User: How can a small helical binder grip a site made largely of loops, where nonpolar patches lie among exposed backbone groups and acidic side chains? The target is an archaeal cupin type-2 domain-containing protein.

Target sequence: MFVGHYKDVPEKNTGFEGVTIRWLVSPKLGAKNFAMRYFVMKKGSEIPIHQHDWEHEIFIVRGEGIITNGKEEFHVKEGNFLYVPPNEPHGYKATGETLEFLCIIPAKKEAIPEEEWA

Starting minibinder: SERQIRQTQRQIVRVMRQIFRVEQQIRENAKAMKKGSKKAKKQMKKLVRQLQQLLQQLKQLMQQLRRLGFKPGFMLTSAYRSSLKILREAKQ

The predicted pose of the binder on its target:
Amino acid sequence: MFVGHYKDVPEKNTGFEGVTIRWLVSPKLGAKNFAMRYFVMKKGSEIPIHQHDWEHEIFIVRGEGIITNGKEEFHVKEGNFLYVPPNEPHGYKATGETLEFLCIIPAKKEAIPEEEWA
Amino acid sequence: SERQIRQTQRQIVRVMRQIFRVEQQIRENAKAMKKGSKKAKKQMKKLVRQLQQLLQQLKQLMQQLRRLGFKPGFMLTSAYRSSLKILREAKQ
């Protein structure tokens, strides 16, 4: 059993301005089925709309923003949760001072960076 | 420099939005192709060329981030690979 605090996990750059990721749980920790990631998005930052063949389970921990699938926009805030099916387009914009969320994905080779397998 | 990194990141966001729009057009056009439309077959070749050009731009921007000492990150590289898969499927 492992117990940690998310602030003790290093923030990594996502390639997008104002957006960081923490890999809280991954195969590196021994997780075989799921990875858990924590995102912090500063006000006005964006993860541009994109898609891939794995699903997401998302819980909004703090703040507020807009999530889109390219057809609809969903206003989200603390306490909202989302399911993003495989191959569904998704993009994120932080509209509050922050948008912070947990994102759970399958522990698939193509979904997990190499450093999180070792 | 930090300024050059931010400029490159903003360009990446713009290119990714364009990639998504072309991918949507490819999906819509594929439906018309299944119905036998000659216009859709011709349009698909145009859309495939557009997607190829945008993916080349994205790859160059990711390389530019690396030259500036900024690792593009897994989210960006996996989005690129997913769009490459869409391109390969559209060529068939």

Advisor: It has to cover those patches while leaving the polar groups a partner or access to water. In the starting model, the binder's first and third helices and a loop share that job. All structures and outcomes here are computed, not measured, with changes in binding judged by how a structure predictor scores each variant's interface.

User: The first round makes the binder substitutions R17M and F70H. Arg17 forms a salt bridge with target Glu46, and Phe70 rests against target Asn13 and Gly15. What happens?

Advisor: Predicted binding is about the same, so the starting design remains the parent sequence, the one each variant is built on and compared with. Met17 meets target Pro48 and Ile49, while His70 keeps only the Asn13 contact. Nonpolar contact may compensate for the lost salt bridge.

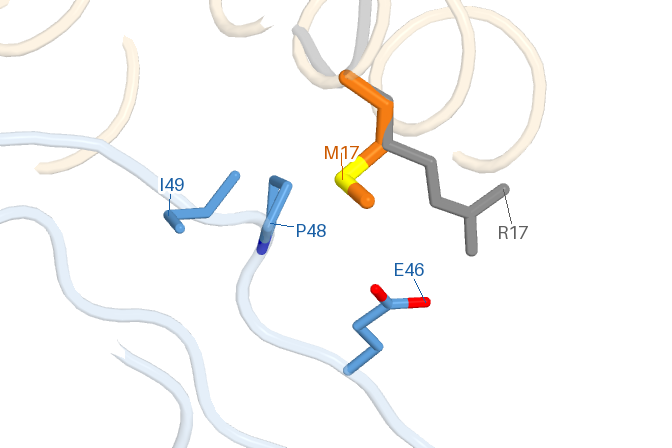
R17M near target Glu46, Pro48 and Ile49, with the old side chain gray, the new one orange and target residues blue. Throughout, dashed lines are the polar contacts of just the one model drawn; the text counts only contacts that most of the models share.

User: What about R3E with F74H? Arg3 has no lasting contact, while Phe74 lies against target Ala111, Ile112 and Pro113.

Advisor: The pair is level by the score and is not kept. Glu3 is also unengaged. His74 retains those neighbors and hydrogen bonds to the backbone of target Glu110 and Ala111, perhaps balancing the cost of burying a more polar ring.

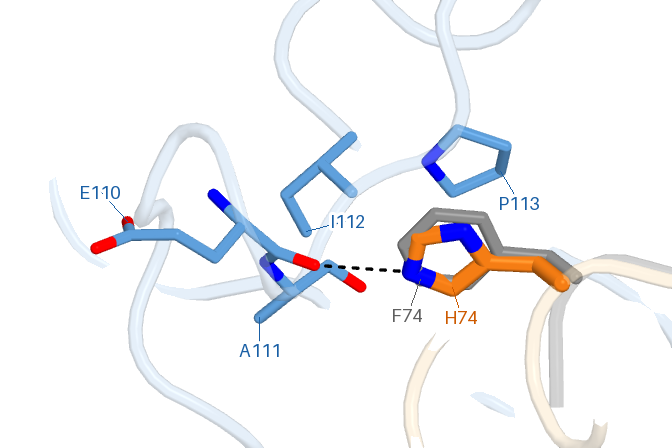
F74H with target Glu110, Ala111, Ile112 and Pro113.

User: And F20H with A79G? Phe20 covers target Ile49, Gly70 and Pro89, and Ala79 grazes target His50.

Advisor: This is a comparable predicted binder, and the parent sequence stays. His20 still covers Ile49 and Pro89, and Gly79 brushes target His52. Binder Pro72 loses its backbone hydrogen bond to target Gly15, perhaps offset by new polar links from binder Arg6 and Ser82 to target Glu17 and His52, respectively.

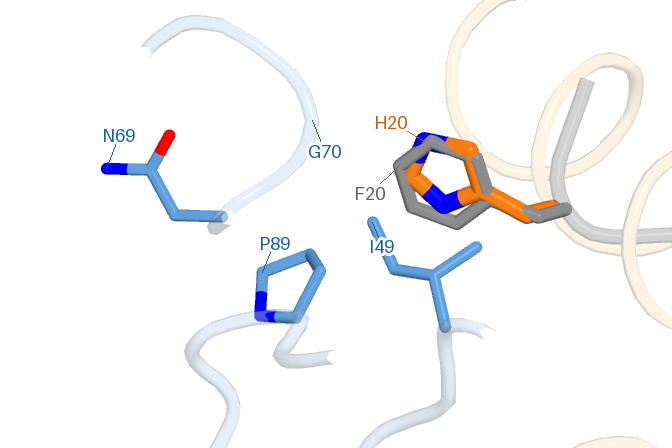
F20H with target Ile49, Asn69, Gly70 and Pro89.

User: Next come F70L and L76W. Phe70 touches target Asn13 and Gly15, and Leu76, in the third helix, touches target Phe16.

Advisor: Together they are predicted to weaken binding and are dropped. Leu70 hardly reaches Asn13, Trp76 lies against Gly15 and Phe16, and binder Pro72 loses its backbone bond. Less coverage at 70 or more bulk at 76 may unsettle the fit against this target loop.

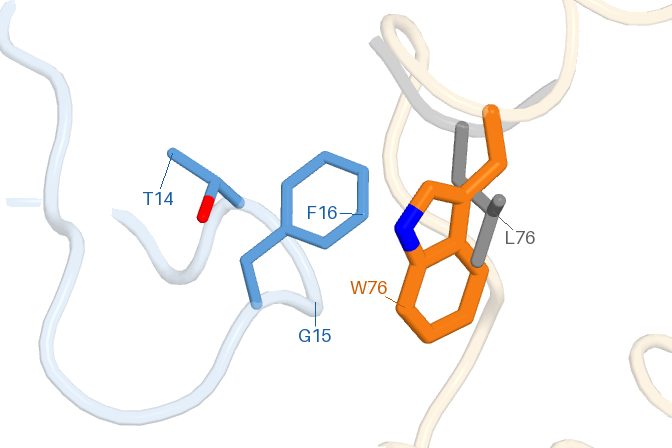
L76W with target Thr14, Gly15 and Phe16.

User: How do R10K and F74Y fare? Arg10 pairs with target Glu17, and Phe74 sits on target Ala111 through Pro113.

Advisor: They make little predicted difference and are not adopted. Lys10 only skims Glu17. Tyr74 contacts target Ile21, Trp23, Ala111 and Pro113, and hydrogen bonds to target Arg37 and the Ala111 backbone. These gains may offset the lost salt bridge, or neither may matter much.

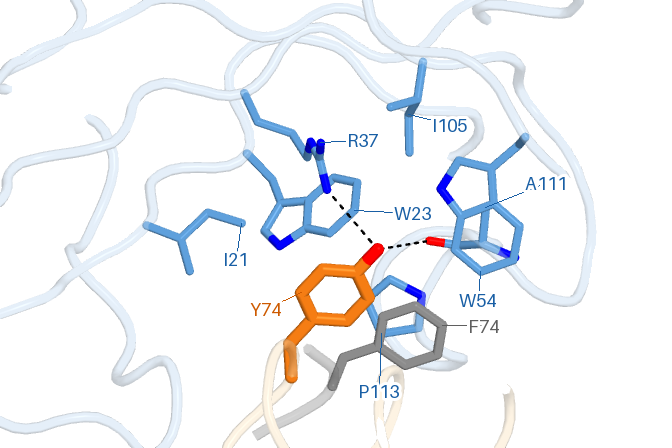
F74Y with target residues including Ile21, Trp23, Arg37 and Ala111.

User: Suppose F74Y, on that same patch, comes with F20K, replacing the ring over target Ile49, Gly70 and Pro89?

Advisor: That variant is a poorer predicted binder and is set aside. Lys20 runs along target Ile49 and His50 and hydrogen bonds to target Gln51. Tyr74 again meets target Trp23, Ala111 and Pro113. Since tyrosine is tolerated in the previous round, suspicion falls on lysine, whose charge may sit badly on a largely nonpolar patch.

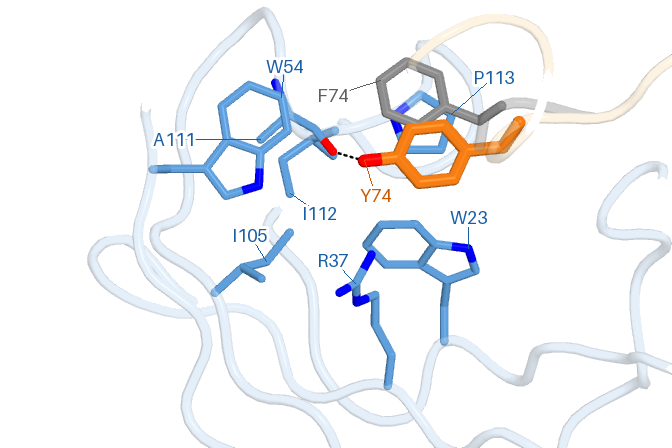
F74Y with target residues including Trp23, Arg37, Ala111 and Pro113.

User: What of Q9R and L76G? Gln9 hydrogen bonds to the backbone of target Gly15 and touches target Glu17, while Leu76 meets target Phe16.

Advisor: The result is inferior by the score, so neither is kept. Arg9 preserves glutamine's contacts, but Gly76 holds none, and binder Met75 leaves target Thr14. Glycine is the likelier cause, since its flexibility could loosen the third helix.

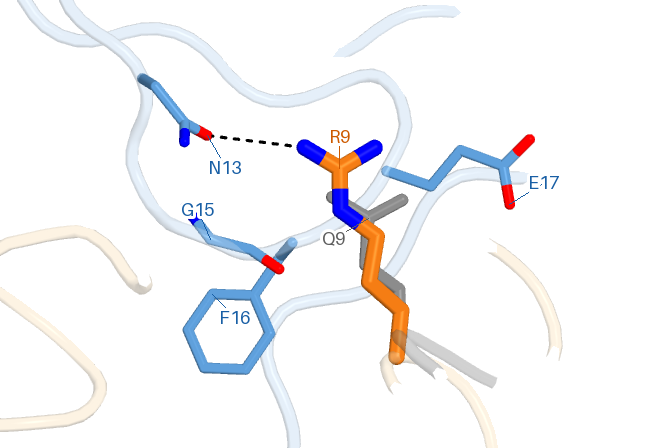
Q9R with target Asn13, Gly15, Phe16 and Glu17.

User: Then V13N and F20Q, both in the first helix? Val13 rests on target Pro48, and Phe20 on target Ile49, Gly70 and Pro89.

Advisor: They are about even by the score, and the parent sequence stands. Asn13 still meets Pro48, and Gln20 keeps Ile49 and Pro89. Neutral polar side chains can apparently supply enough contact here.

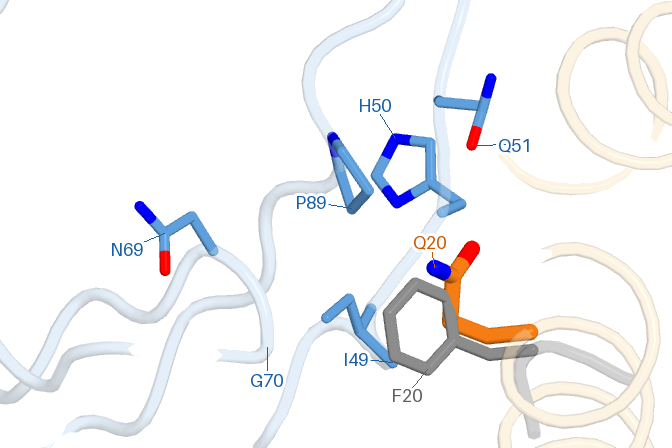
F20Q with target residues including Ile49, Gly70 and Pro89.

User: Now take R27E and P72I. Arg27 hydrogen bonds to target Gln51, and Pro72, in the loop, shares a backbone bond with target Gly15.

Advisor: Predicted binding holds steady, and the parent sequence is unchanged. Neither new residue keeps hold of the target, though binder Arg6 gains a salt bridge with target Glu17. Both lost hydrogen bonds appear dispensable here.

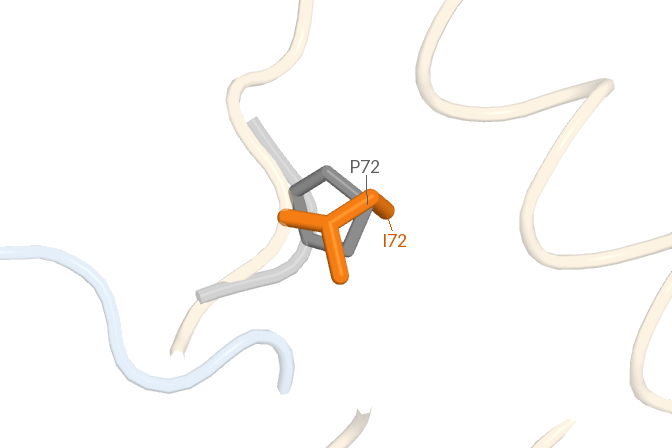
P72I, with no target residue near enough to draw.

User: And F20L with S78N? Phe20 covers target Ile49, Gly70 and Pro89, while Ser78 just reaches target Trp54 and Glu110.

Advisor: This is a far poorer predicted binder and is discarded. Leu20 retains Ile49 and Pro89, while Asn78 presses against Trp54 and hydrogen bonds to the Glu110 backbone. The contacts do not explain so large a loss, and either substitution could be responsible.

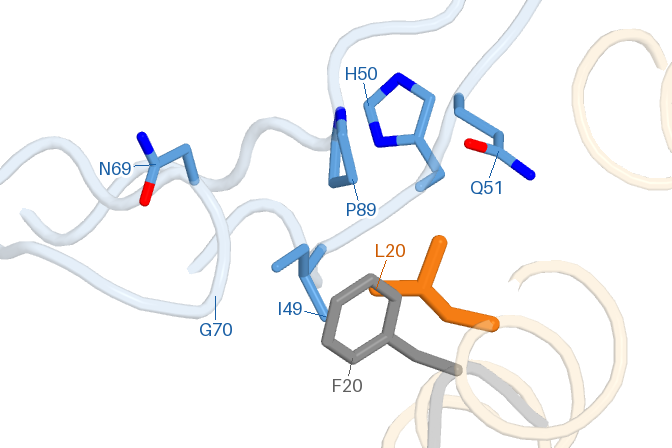
F20L with target residues including Ile49, Gly70 and Pro89.

User: What about R10K with R81Q? Arg10 forms the salt bridge to target Glu17, and Arg81 grazes target Glu110.

Advisor: Predicted binding scarcely moves, and neither is adopted. Lys10 again only skims Glu17, and Gln81 has no lasting partner. Losing this bridge seems tolerable, at least while position 10 stays positive.

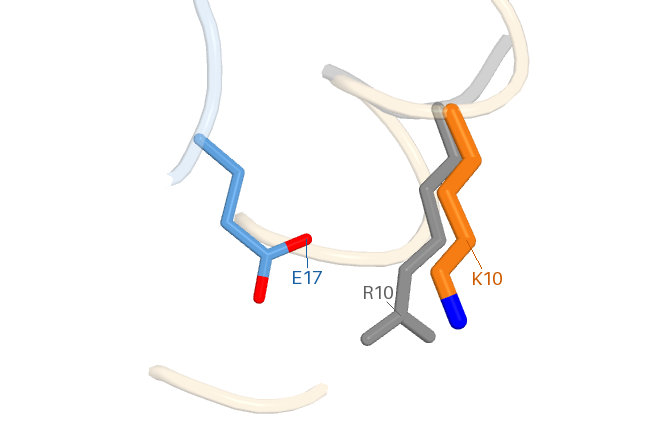
R10K with target Glu17.

User: How about R27H and S82D? Arg27 hydrogen bonds to target Gln51, and Ser82, in the third helix, lies against target His52.

Advisor: The pair is predicted to strengthen binding, and this variant becomes the parent sequence. His27 lets go of the target, and Asp82 only brushes His52. Binder Val13 and Arg81 gain contact with target Glu46 and Glu110, respectively, while binder Leu76 eases off target Phe16 and binder Lys85 loses its salt bridge to target Asp53. The binder may settle differently, but these contacts offer no clear explanation.

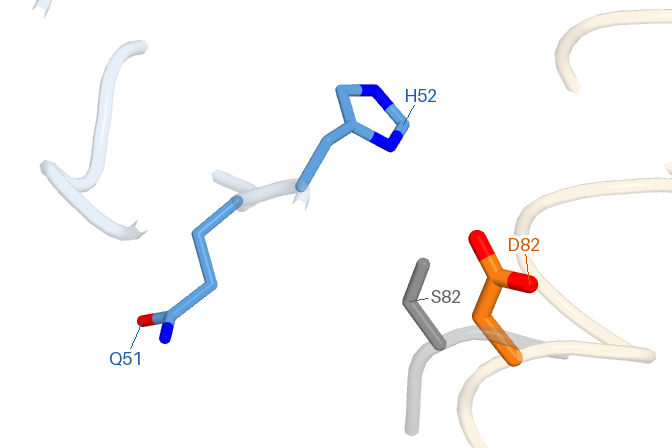
S82D with target Gln51 and His52.

User: From there, what do H27R and F74Y do? His27 is unengaged, and Phe74 still covers target Ala111 through Pro113.

Advisor: They give an equivalent predicted binder and are not carried forward. Arg27 rests against target Gln51. Tyr74 meets target Trp23 and Pro113 and hydrogen bonds to the backbone of target Asn13 and Ala111. Position 74 seems to accept several aromatic rings, with no evident reward for extra hydrogen bonds.

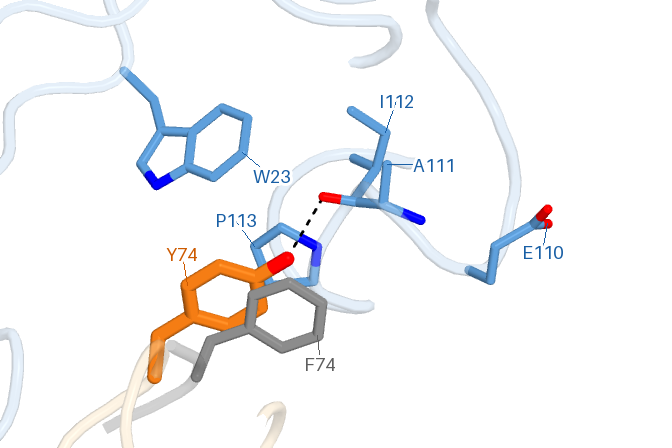
F74Y with target residues including Trp23, Ala111 and Pro113.

User: Next are V13M and M75W. Val13 touches target Glu46 and Pro48, and Met75 sits among target Thr14, Phe16 and Phe39.

Advisor: The variant is markedly inferior by the score and is dropped. Met13 adds contact with Phe16. Trp75 keeps Thr14 and Phe16 but trades Phe39 for target Ile47, Pro48 and His50. The indole may be too large for methionine's place, or the two bigger residues may crowd the same patch.

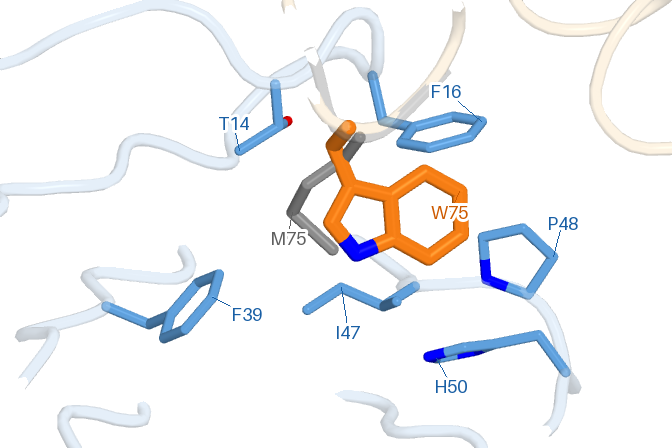
M75W with target residues including Thr14, Phe16, Phe39 and Pro48.

User: And M16D with R17Y? Binder Met16 lies across target Phe16 and Pro48, and binder Arg17 pairs with target Glu46.

Advisor: They are predicted to weaken binding greatly, so the parent sequence stays. Asp16 keeps only Pro48, while Tyr17 hydrogen bonds to Glu46 and meets target Pro48 and Ile49. Since the first round tolerates losing that salt bridge, a carboxylate on a nonpolar patch is the likelier problem.

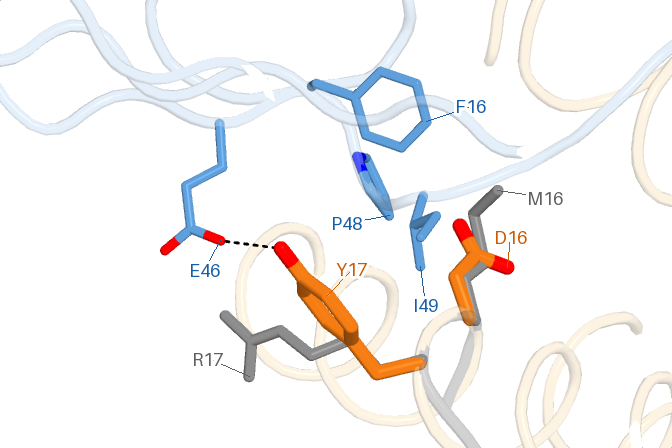
R17Y and M16D with target Phe16, Glu46, Pro48 and Ile49.

User: What if F70L comes with L76F? Phe70 now rests on target Asn13, and Leu76 lightly brushes target Thr14, Gly15 and Phe16.

Advisor: A much poorer predicted binder results, and it is set aside. Leu70 hardly reaches Asn13, Phe76 lies against Gly15 and Phe16, and binder Pro72 again loses its backbone bond. An aromatic ring at 76 may distort the fit, but both such variants also carry F70L, so the causes cannot be separated.

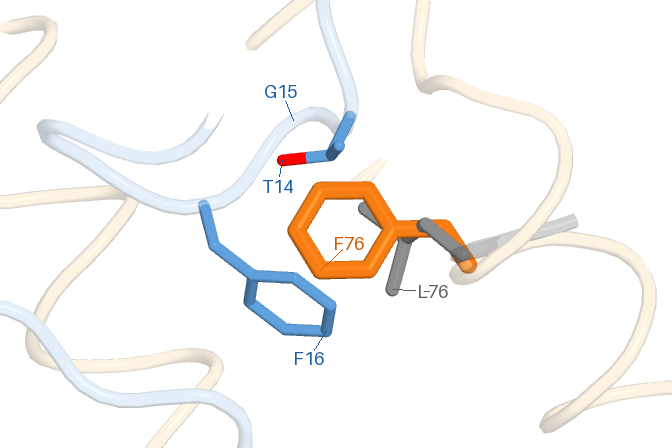
L76F with target Thr14, Gly15 and Phe16.

User: How do R10N and R81Y fare? Arg10 pairs with target Glu17, and Arg81 now touches target Glu110 and hydrogen bonds to its backbone.

Advisor: By the score they are far inferior, and neither is kept. Asn10 only skims Glu17, and Tyr81 is unengaged. Unlike R10K with R81Q, this removes both positive charges near those glutamates, which may explain the difference, though the parent sequence differs too.

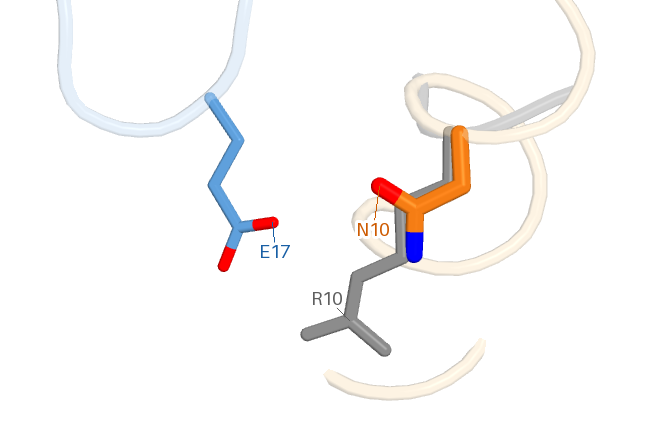
R10N with target Glu17.

User: Consider M75T and D82S. Met75 contacts target Thr14, Phe16 and Phe39, and Asp82 grazes target His52.

Advisor: This is a better predicted binder and becomes the parent sequence, retaining His27. Thr75 keeps Thr14 and Phe16, and the restored Ser82 lies against His52. Binder Leu76 gains a backbone hydrogen bond with Thr14 and contact with target Gly15. A smaller residue at 75 may let the helix approach that loop, though the reversion may also contribute.

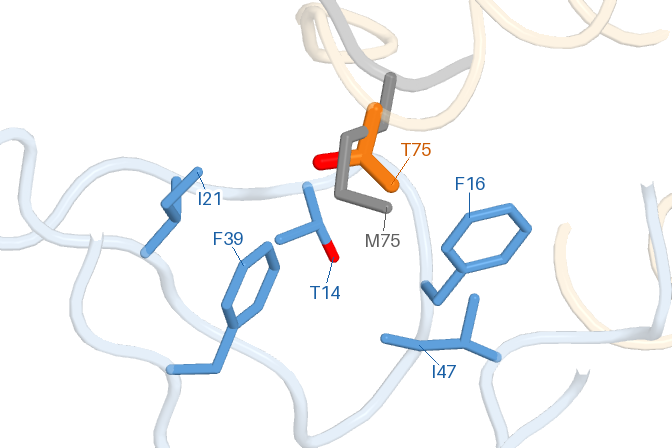
M75T with target residues including Thr14, Phe16 and Phe39.

User: And Q25R with H27R? Both sit in the first helix, and neither Gln25 nor His27 holds the target.

Advisor: Predicted binding is essentially unchanged, and they are not adopted. Arg25 finds no partner and Arg27 just reaches target Gln51, suggesting that both positions are peripheral.

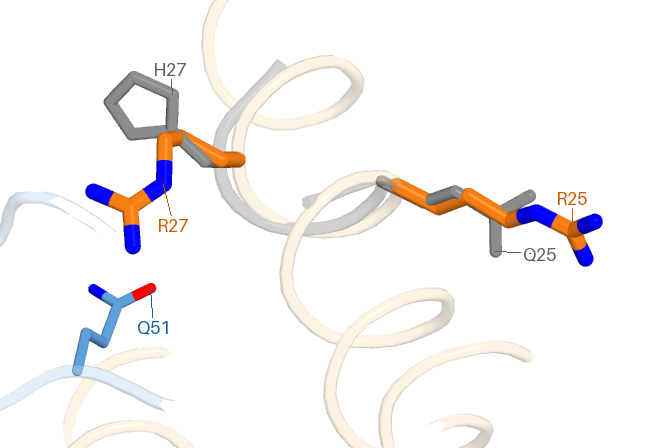
H27R and Q25R, with target Gln51.

User: Which design comes out best overall?

Advisor: The one carrying R27H and M75T, which is a far better predicted binder than the start and has a confidently modelled interface. Restoring Arg27 makes little difference in two paired tests, which points toward Thr75 as the more important change, though it is never tested alone.

Final sequence: SERQIRQTQRQIVRVMRQIFRVEQQIHENAKAMKKGSKKAKKQMKKLVRQLQQLLQQLKQLMQQLRRLGFKPGFTLTSAYRSSLKILREAKQ

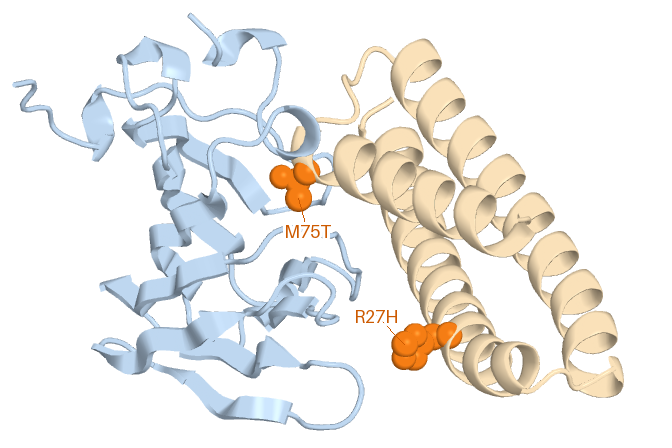
The final complex, with the target pale blue, the binder pale orange and the changed side chains, His27 and Thr75, as orange spheres.

User: So what does this target want from a binder?

Advisor: The predictions favor a close fit to the target loop from Asn13 to Glu17. On the binder, that means Phe70, a compact Thr75 and Leu76, with Gln9 and the Leu76 backbone supplying hydrogen bonds. They also favor nonpolar Met16 over target Phe16 and Pro48, an aromatic ring at 74 against target Ala111 and Pro113, and phenylalanine, histidine or glutamine at 20 over target Ile49 and Pro89. Around these, binder Arg10, Arg17 and Lys85 pair with target Glu17, Glu46 and Asp53, although no single bridge appears essential.

The choices to avoid are inferred from paired substitutions: aspartate at 16, lysine at 20, tryptophan at 75 with methionine at 13, glycine at 76, aromatics at 76 with Leu70, Leu20 with Asn78, and removing the positive charges at 10 and 81 together. Overall, the predictions favor side chains sized to let the backbones meet over larger ones that merely touch more of the target.